A tyrosine sits on a strand of the flagellar brake protein from Desulfatirhabdium butyrativorans, with a leucine and a proline just beyond it. Our starting design, a 66-residue minibinder with three helices, gathers around this tyrosine and reaches out to the neighboring strands, loops and helix.

Target sequence: METNIRVPNGGNRLSIELGSALNLQFPNEPSRHMFSLIGMDIDELLIVKPKAFPQVRHLINEGVSVVVRYLSNGKVFGFRSMIQGKVVKPLPMVFLSYPDHLETINLRQKERIYCYLPAQLVTEQATLPGMVVDLSEGGCRWVSKNPLLPKEIHLAVNETIHIAFPLPGKCGVIKMQAMVRVVNQEPGLIQIGMAFQNLDAQTVEDIARYVAEARSVQQKMA

Starting binder: SEEYFRFLNVVYYLIQSGLYDQAREYIRQFFKRMYAANPNGEELTDEELEQLVELMMEIVKEKLSQ

Every structure and binding outcome here comes from computation, not measurement. The tyrosine is the target's Tyr116, and all mutations are in the binder. Each candidate is built on the running best and compared with it, beginning with the starting design.

## Candidate 1: Position 60

What does p.Val60Thr do to a third-helix valine that rests against the target's Tyr116?

Prediction: The calculation disfavors it and yields no reliable pose. Threonine is about the size of valine, so the likely problem is a hydroxyl where the aromatic ring had a nonpolar neighbor.

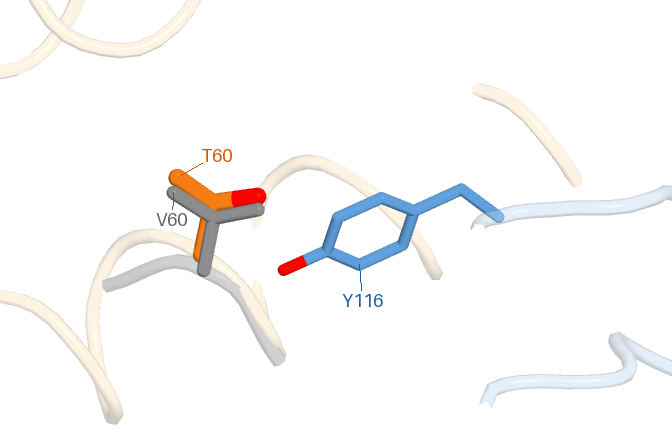
The p.Val60Thr site beside target Tyr116, with the old side chain gray, the new one orange and the target blue. Only one of the repeated predictions is pictured each time, with dashes for its possible hydrogen bonds; the text counts only contacts that most of the models share.

## Candidate 2: Position 5

Binder Phe5, in the first helix, lies across Tyr210, Glu213, Ala214 and Val217 of a target helix. How does p.Phe5Asp fare?

Prediction: It is expected to be damaging, and the binder's placement becomes uncertain. Aspartate probably sacrifices broad hydrophobic packing while bringing a negative charge near Glu213.

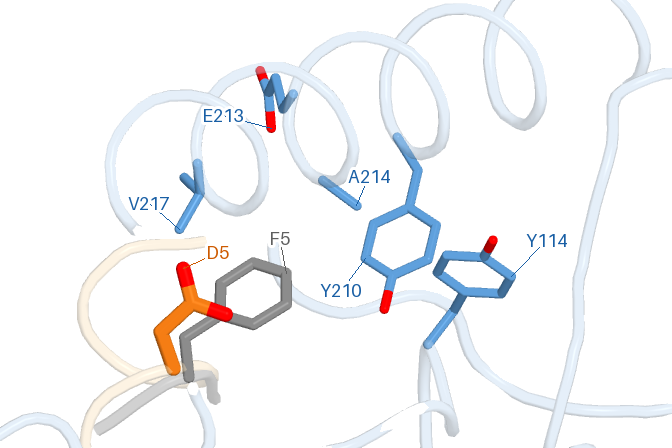
The p.Phe5Asp site with target Tyr210, Glu213, Ala214 and Val217.

## Candidate 3: Position 2

What about p.Glu2Asp, at a residue whose backbone hydrogen-bonds to target Glu213?

Prediction: This mutation is disfavored. The hydrogen bond disappears, and the shorter side chain holds its charge close to Glu213, suggesting repulsion.

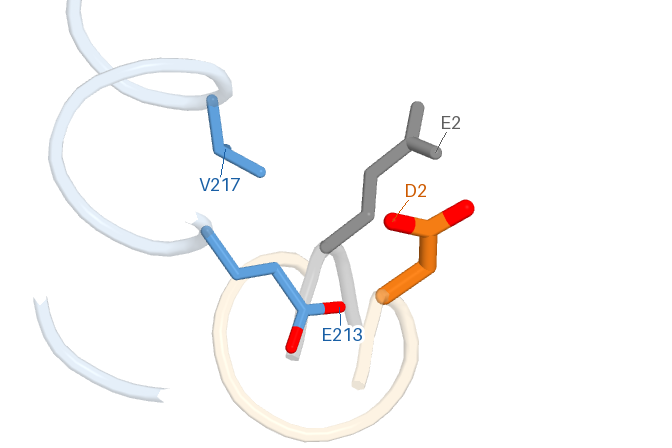
The p.Glu2Asp site near target Glu213 and Val217.

## Candidate 4: Position 42

Glu42, in a binder loop, only grazes target Gln120 and Lys175. Does p.Glu42Val matter?

Prediction: It is tolerated, with no clear change, and is not carried forward. Valine settles against Gln120 and binder Lys63 meets target Tyr114, but binder Met34 leaves target Pro118. The gains and loss may cancel.

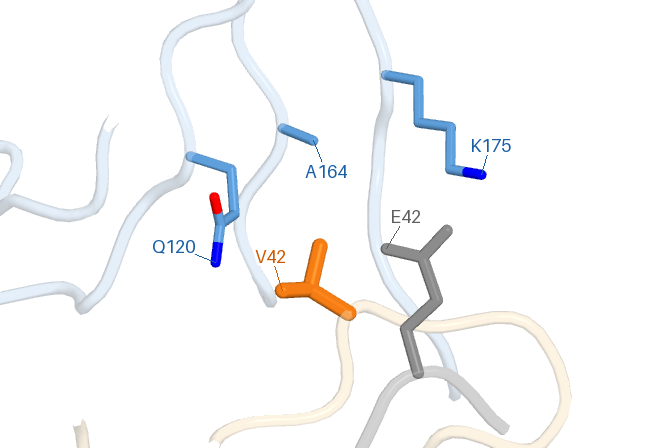
The p.Glu42Val site with target Gln120, Ala164 and Lys175.

## Candidate 5: Positions 16 and 35

Binder Gln16 brushes target Asn23 and Arg32, while binder Tyr35 lies against target Pro118 and Pro166 and hydrogen-bonds to the Pro118 backbone. What follows from p.Gln16Leu + p.Tyr35Phe?

Prediction: The pair is disfavored, with no dependable pose. Phenylalanine lacks the hydroxyl for that backbone bond, a plausible cause, although the leucine could also contribute.

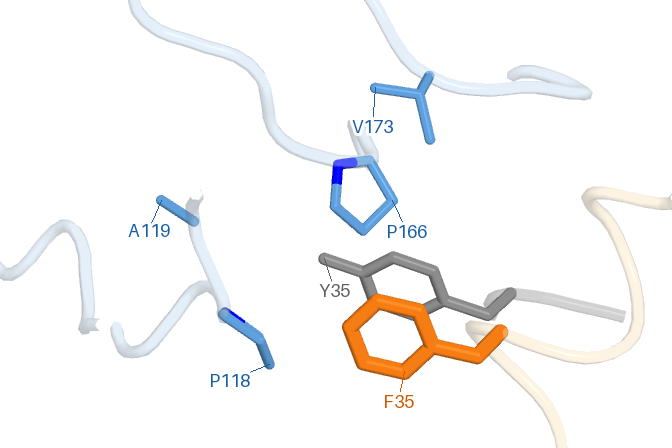
The p.Tyr35Phe site with target Pro118, Ala119, Pro166 and Val173.

## Candidate 6: Position 44

What happens with p.Leu44Phe, at a loop residue that has no consistent contact with the target?

Prediction: The calculation favors it, and it becomes the running best. The ring covers target Pro118, Ala119, Gln120 and Pro129, probably because a flat aromatic face fits well against prolines. Binder Glu48 also reaches target Leu148, while binder Glu2 loses its bond to target Glu213.

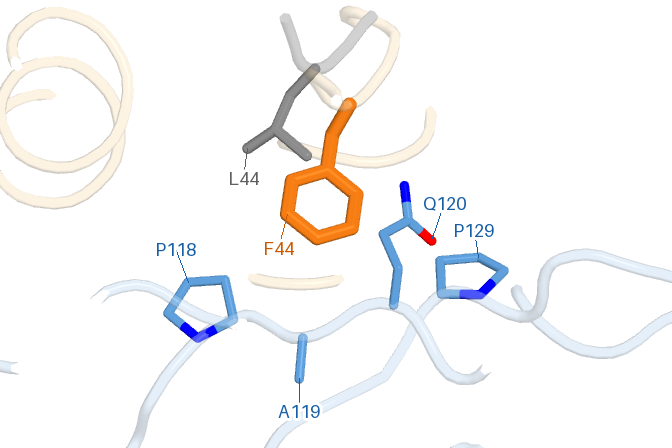
The p.Leu44Phe site with target Pro118, Ala119, Gln120 and Pro129.

## Candidate 7: Isoleucine at 44

With binder Phe44 now on the target's Pro118 and Pro129 patch, what does p.Phe44Ile do?

Prediction: It is expected to be severely damaging. Isoleucine has no lasting hold on the target, and binder Ser1 loses a hydrogen bond to the backbone of target Pro168. A short, branched side chain apparently cannot span the gap.

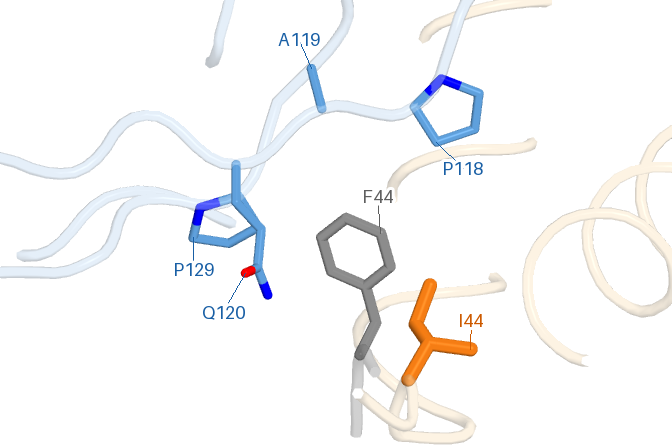
The p.Phe44Ile site facing target Pro118, Ala119, Gln120 and Pro129.

## Candidate 8: Methionine at 44

How does the same patch respond to the flexible side chain of p.Phe44Met?

Prediction: Methionine is disfavored. It never settles on the target, and binder Glu48 parts from target Leu148. Hydrophobicity without the ring's shape seems insufficient.

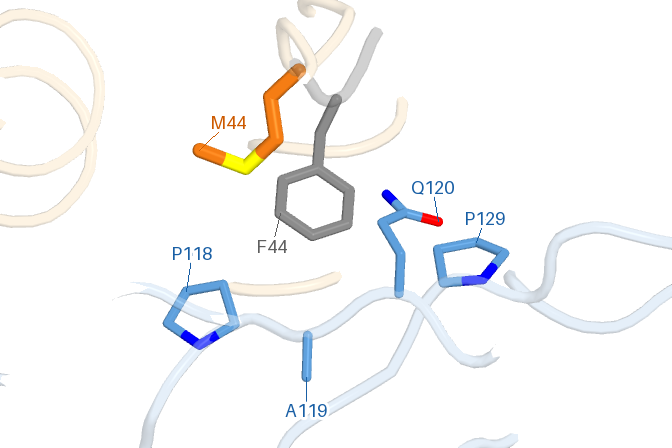
The p.Phe44Met site beside target Pro118, Ala119, Gln120 and Pro129.

## Candidate 9: Positions 4, 16 and 52

Binder Tyr4 nestles among target Cys115, Leu117, Pro168 and Tyr210 and hydrogen-bonds to the Tyr116 backbone. Binder Gln16 skims target Asn23, and binder Leu52 touches target Gly130, Met131 and Leu148. What comes of p.Tyr4Ile + p.Gln16Leu + p.Leu52Lys?

Prediction: The combination is strongly disfavored, leaving no trustworthy pose. Removing the tyrosine and putting charge on a nonpolar patch could both hurt, but their effects cannot be separated.

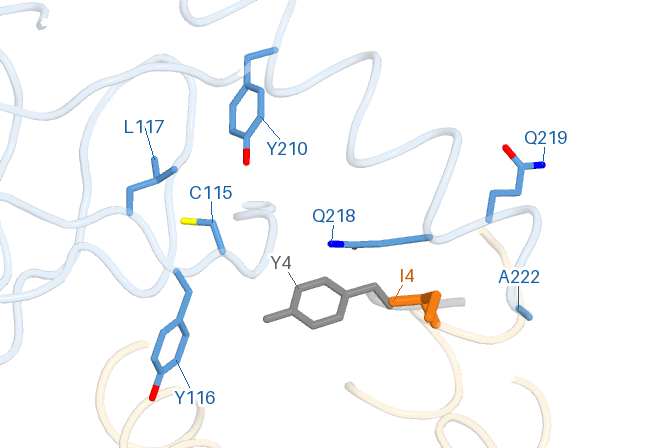
The p.Tyr4Ile site with target Cys115, Tyr116, Leu117 and Tyr210.

## Candidate 10: Lysine at 44

What if p.Phe44Lys replaces the ring lying on target Pro118, Ala119, Gln120 and Pro129?

Prediction: The calculation strongly disfavors it. Lysine just grazes Gln120, and the bond from binder Ser1 to target Pro168 is lost. A flexible, charged chain is presumably a poor match for the prolines.

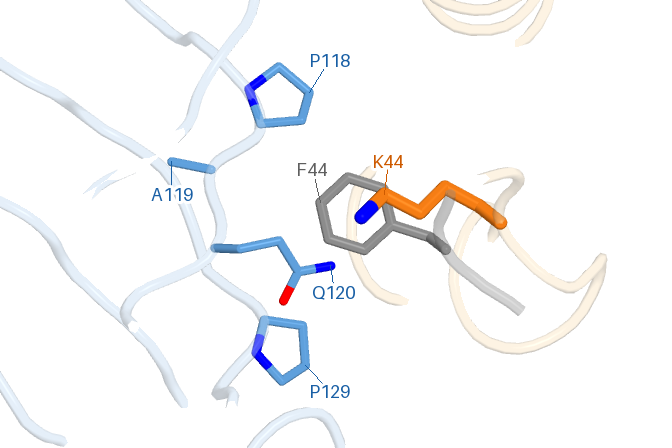
The p.Phe44Lys site near target Pro118, Ala119, Gln120 and Pro129.

## Candidate 11: Position 55

Leu55, in the binder's third helix, leans on target Lys145. What is the effect of p.Leu55Asp?

Prediction: It is expected to be damaging. Aspartate hydrogen-bonds to the Lys145 backbone, and binder Glu62 gains a salt bridge to that lysine. However, binder Gln51 shifts from target Pro147 and Leu148 to Asn146, and binder Glu48 also leaves Leu148. The lost packing may outweigh the polar gains.

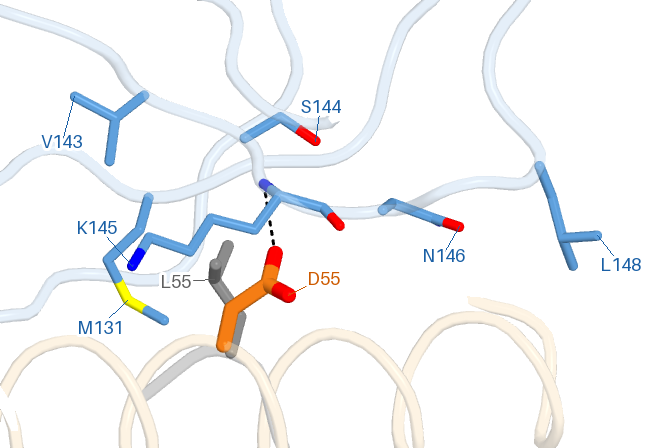
The p.Leu55Asp site with target Met131, Lys145, Asn146 and Leu148.

## Candidate 12: Position 4

How does p.Tyr4Val fare, given the tyrosine's bond to the target's Tyr116 backbone and its packing against Cys115, Leu117, Pro168 and Tyr210?

Prediction: Valine is disfavored. It keeps only Pro168, which binder Phe30 now also touches, and binder Phe5 loses target Tyr210. The position likely needs tyrosine's reach, its hydroxyl or both.

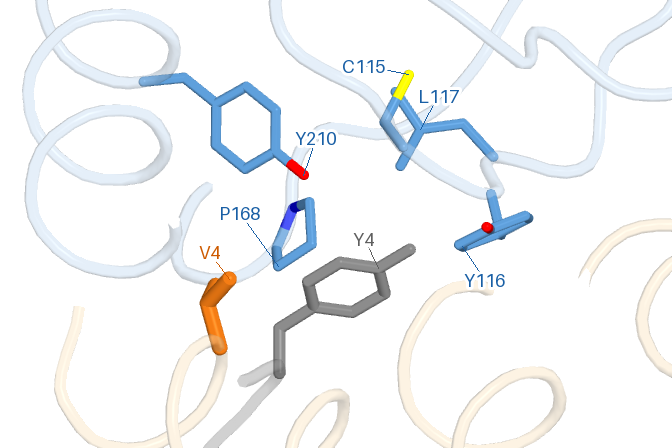
The p.Tyr4Val site with target Cys115, Tyr116, Leu117, Pro168 and Tyr210.

## Candidate 13: Positions 6, 17 and 52

Binder Arg6 has no regular partner, Ser17 touches target Met34, and Leu52 sits on target Gly130, Met131 and Leu148. What about p.Arg6Leu + p.Ser17Tyr + p.Leu52Arg?

Prediction: Together they are expected to be highly damaging, and no clear pose emerges. Charge at position 52 is again a suspect, though it is never tested alone.

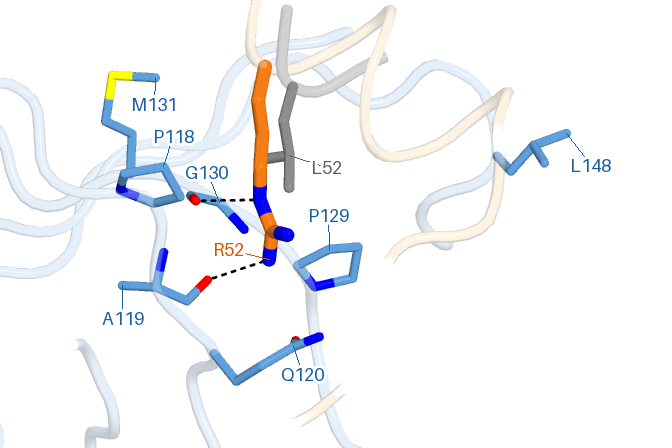
The p.Leu52Arg site with target Pro118, Gly130, Met131 and Leu148.

## Candidate 14: Position 63

Near the end of the third helix, binder Lys63 contacts target Ile113. Does p.Lys63Arg make a difference?

Prediction: It is expected to be advantageous and joins the running best. Arginine lies against target Tyr114, Tyr116 and Val133, hydrogen-bonding to Tyr116 and the Val133 backbone. Its broad guanidinium group seems to offer enough to offset the like charge of nearby target Arg141.

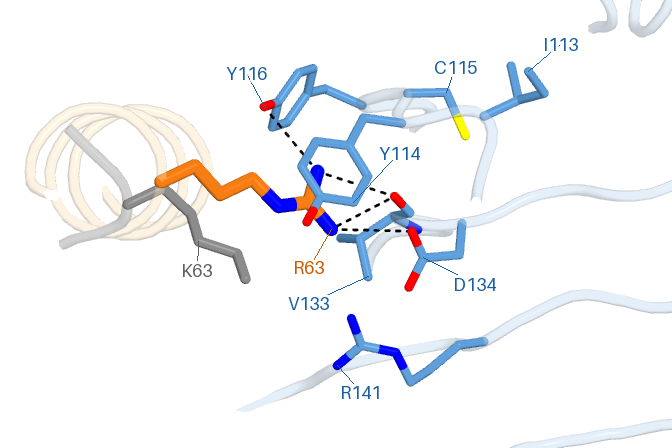
The p.Lys63Arg site with target Ile113, Tyr114, Tyr116, Val133 and Arg141.

## Candidate 15: Positions 31, 41 and 42

Binder Phe31, in the second helix, rests on target Pro118 and Met131. In the binder's loop, Gly41 brushes target Val173 and Glu42 has no stable partner. What does p.Phe31Tyr + p.Gly41Gln + p.Glu42Ile bring?

Prediction: The calculation favors the trio, and all are kept. Tyr31 retains its packing and hydrogen-bonds to the backbone of target Tyr116. Gln41 bonds to the backbone of target Val173, while Ile42 covers target Gln120, Ala164 and Val173. Any of these could contribute.

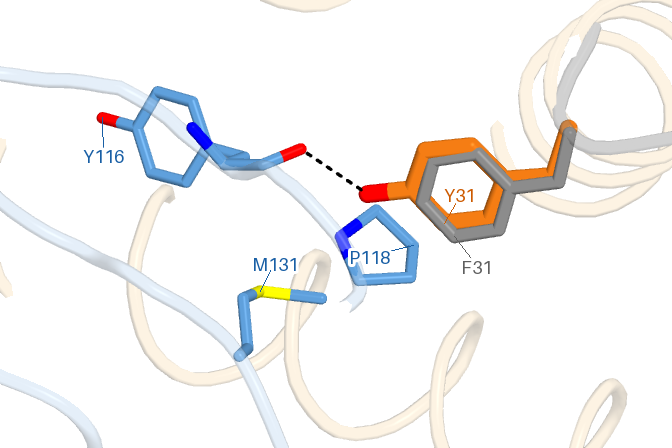
The p.Phe31Tyr site with target Tyr116, Pro118 and Met131.

## Candidate 16: Positions 4 and 41

Binder Tyr4 and Gln41 hydrogen-bond to the target's backbone at Tyr116 and Val173, respectively. How does p.Tyr4His + p.Gln41Tyr compare?

Prediction: This pair is strongly disfavored. His4 bonds to target Tyr210 instead, and Tyr41 lies against target Pro166 and Val173. Both backbone bonds vanish, as do bonds from binder Tyr12 and Glu43 to target Tyr116 and Gln120. These losses probably matter, but neither mutation can be singled out.

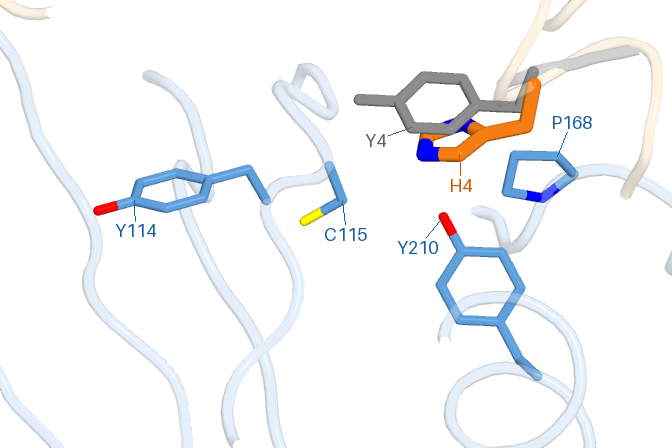
The p.Tyr4His site with target Tyr114, Cys115, Pro168 and Tyr210, the old binder overlaid on the new pose.

## Candidate 17: Positions 35 and 48

Binder Tyr35 holds target Pro118 and Pro166, and binder Glu48 touches target Pro129 and Leu148. What results from p.Tyr35Arg + p.Glu48Pro?

Prediction: The calculation disfavors it. Arg35 finds no lasting partner, Pro48 hardly reaches Leu148, and binder Ile42 and Phe44 lose some packing. The missing tyrosine, a proline in the third helix, or both may unsettle the intervening loop.

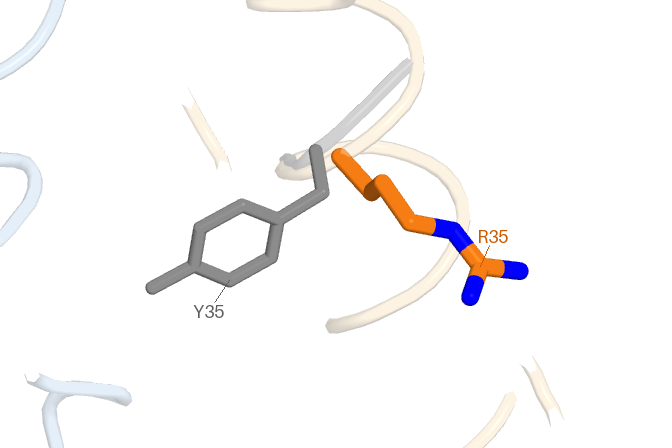
The p.Tyr35Arg site, the old binder overlaid on the new pose, with no target residue near enough to draw.

## Candidate 18: Positions 38 and 59

Binder Asn38 touches Gly172 and Val173 in a target loop, while binder Ile59 presses on target Tyr116 and Val133. What happens with p.Asn38Leu + p.Ile59Asp?

Prediction: The pair is expected to be advantageous and is carried forward. Leu38 extends its packing to target Pro166, and Asp59 keeps both neighbors while hydrogen-bonding to Tyr116. Binder Tyr12 gives up its own bond to Tyr116, and binder Arg63 leaves Val133. Either the added packing or the new bond might explain the gain.

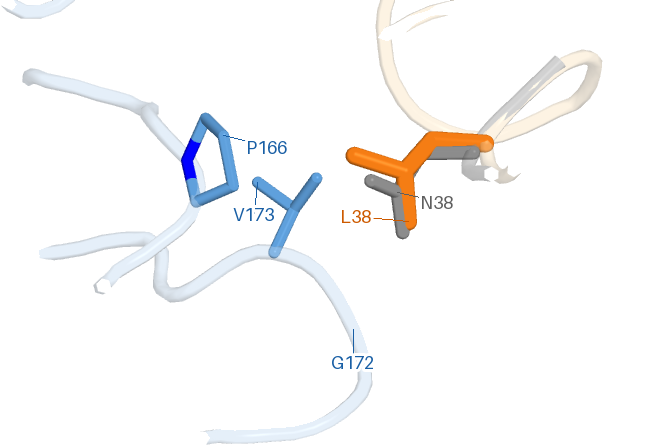
The p.Asn38Leu site with target Pro166, Gly172 and Val173, the old binder overlaid on the new pose.

## What this target wants

The overall best design carries p.Phe31Tyr + p.Asn38Leu + p.Gly41Gln + p.Glu42Ile + p.Leu44Phe + p.Ile59Asp + p.Lys63Arg. The calculation strongly favors it over the start and models its interface with confidence.

Final binder: SEEYFRFLNVVYYLIQSGLYDQAREYIRQFYKRMYAALPNQIEFTDEELEQLVELMMEDVKERLSQ

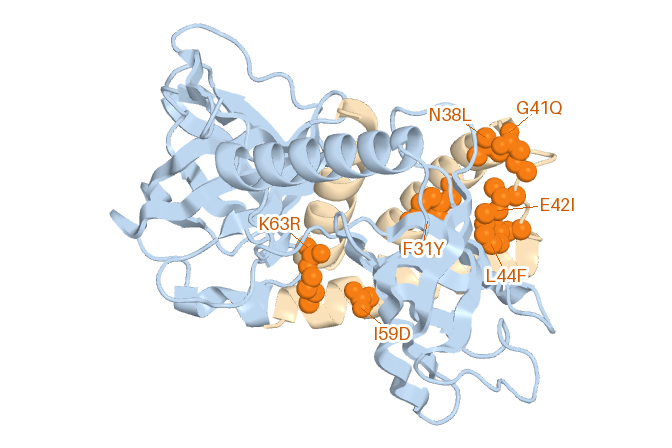
The final complex, with the target pale blue, the binder pale orange and side chains that differ from the start as orange spheres.

The predictions favor aromatic anchors around the target's Tyr116 to Gln120 strand. Binder tyrosines at 4, 31 and 35 combine packing with hydrogen bonds to its backbone, and phenylalanine at 44 covers the proline patch. Another phenylalanine, at 5, holds the target helix.

Around the ring of target Tyr116, the predictions favor binder valine at 60 and arginine at 63. Leucine at 38, glutamine at 41, isoleucine at 42 and aspartate at 59 are supported only in combinations, as is tyrosine at 31.

They argue against shrinking binder position 4, removing the ring at 44, threonine at 60, and aspartate at 2, 5 or 55. More tentatively, they discourage replacing tyrosine at 35 or placing positive charge at 52. New polar contacts appear most useful when the existing packing survives.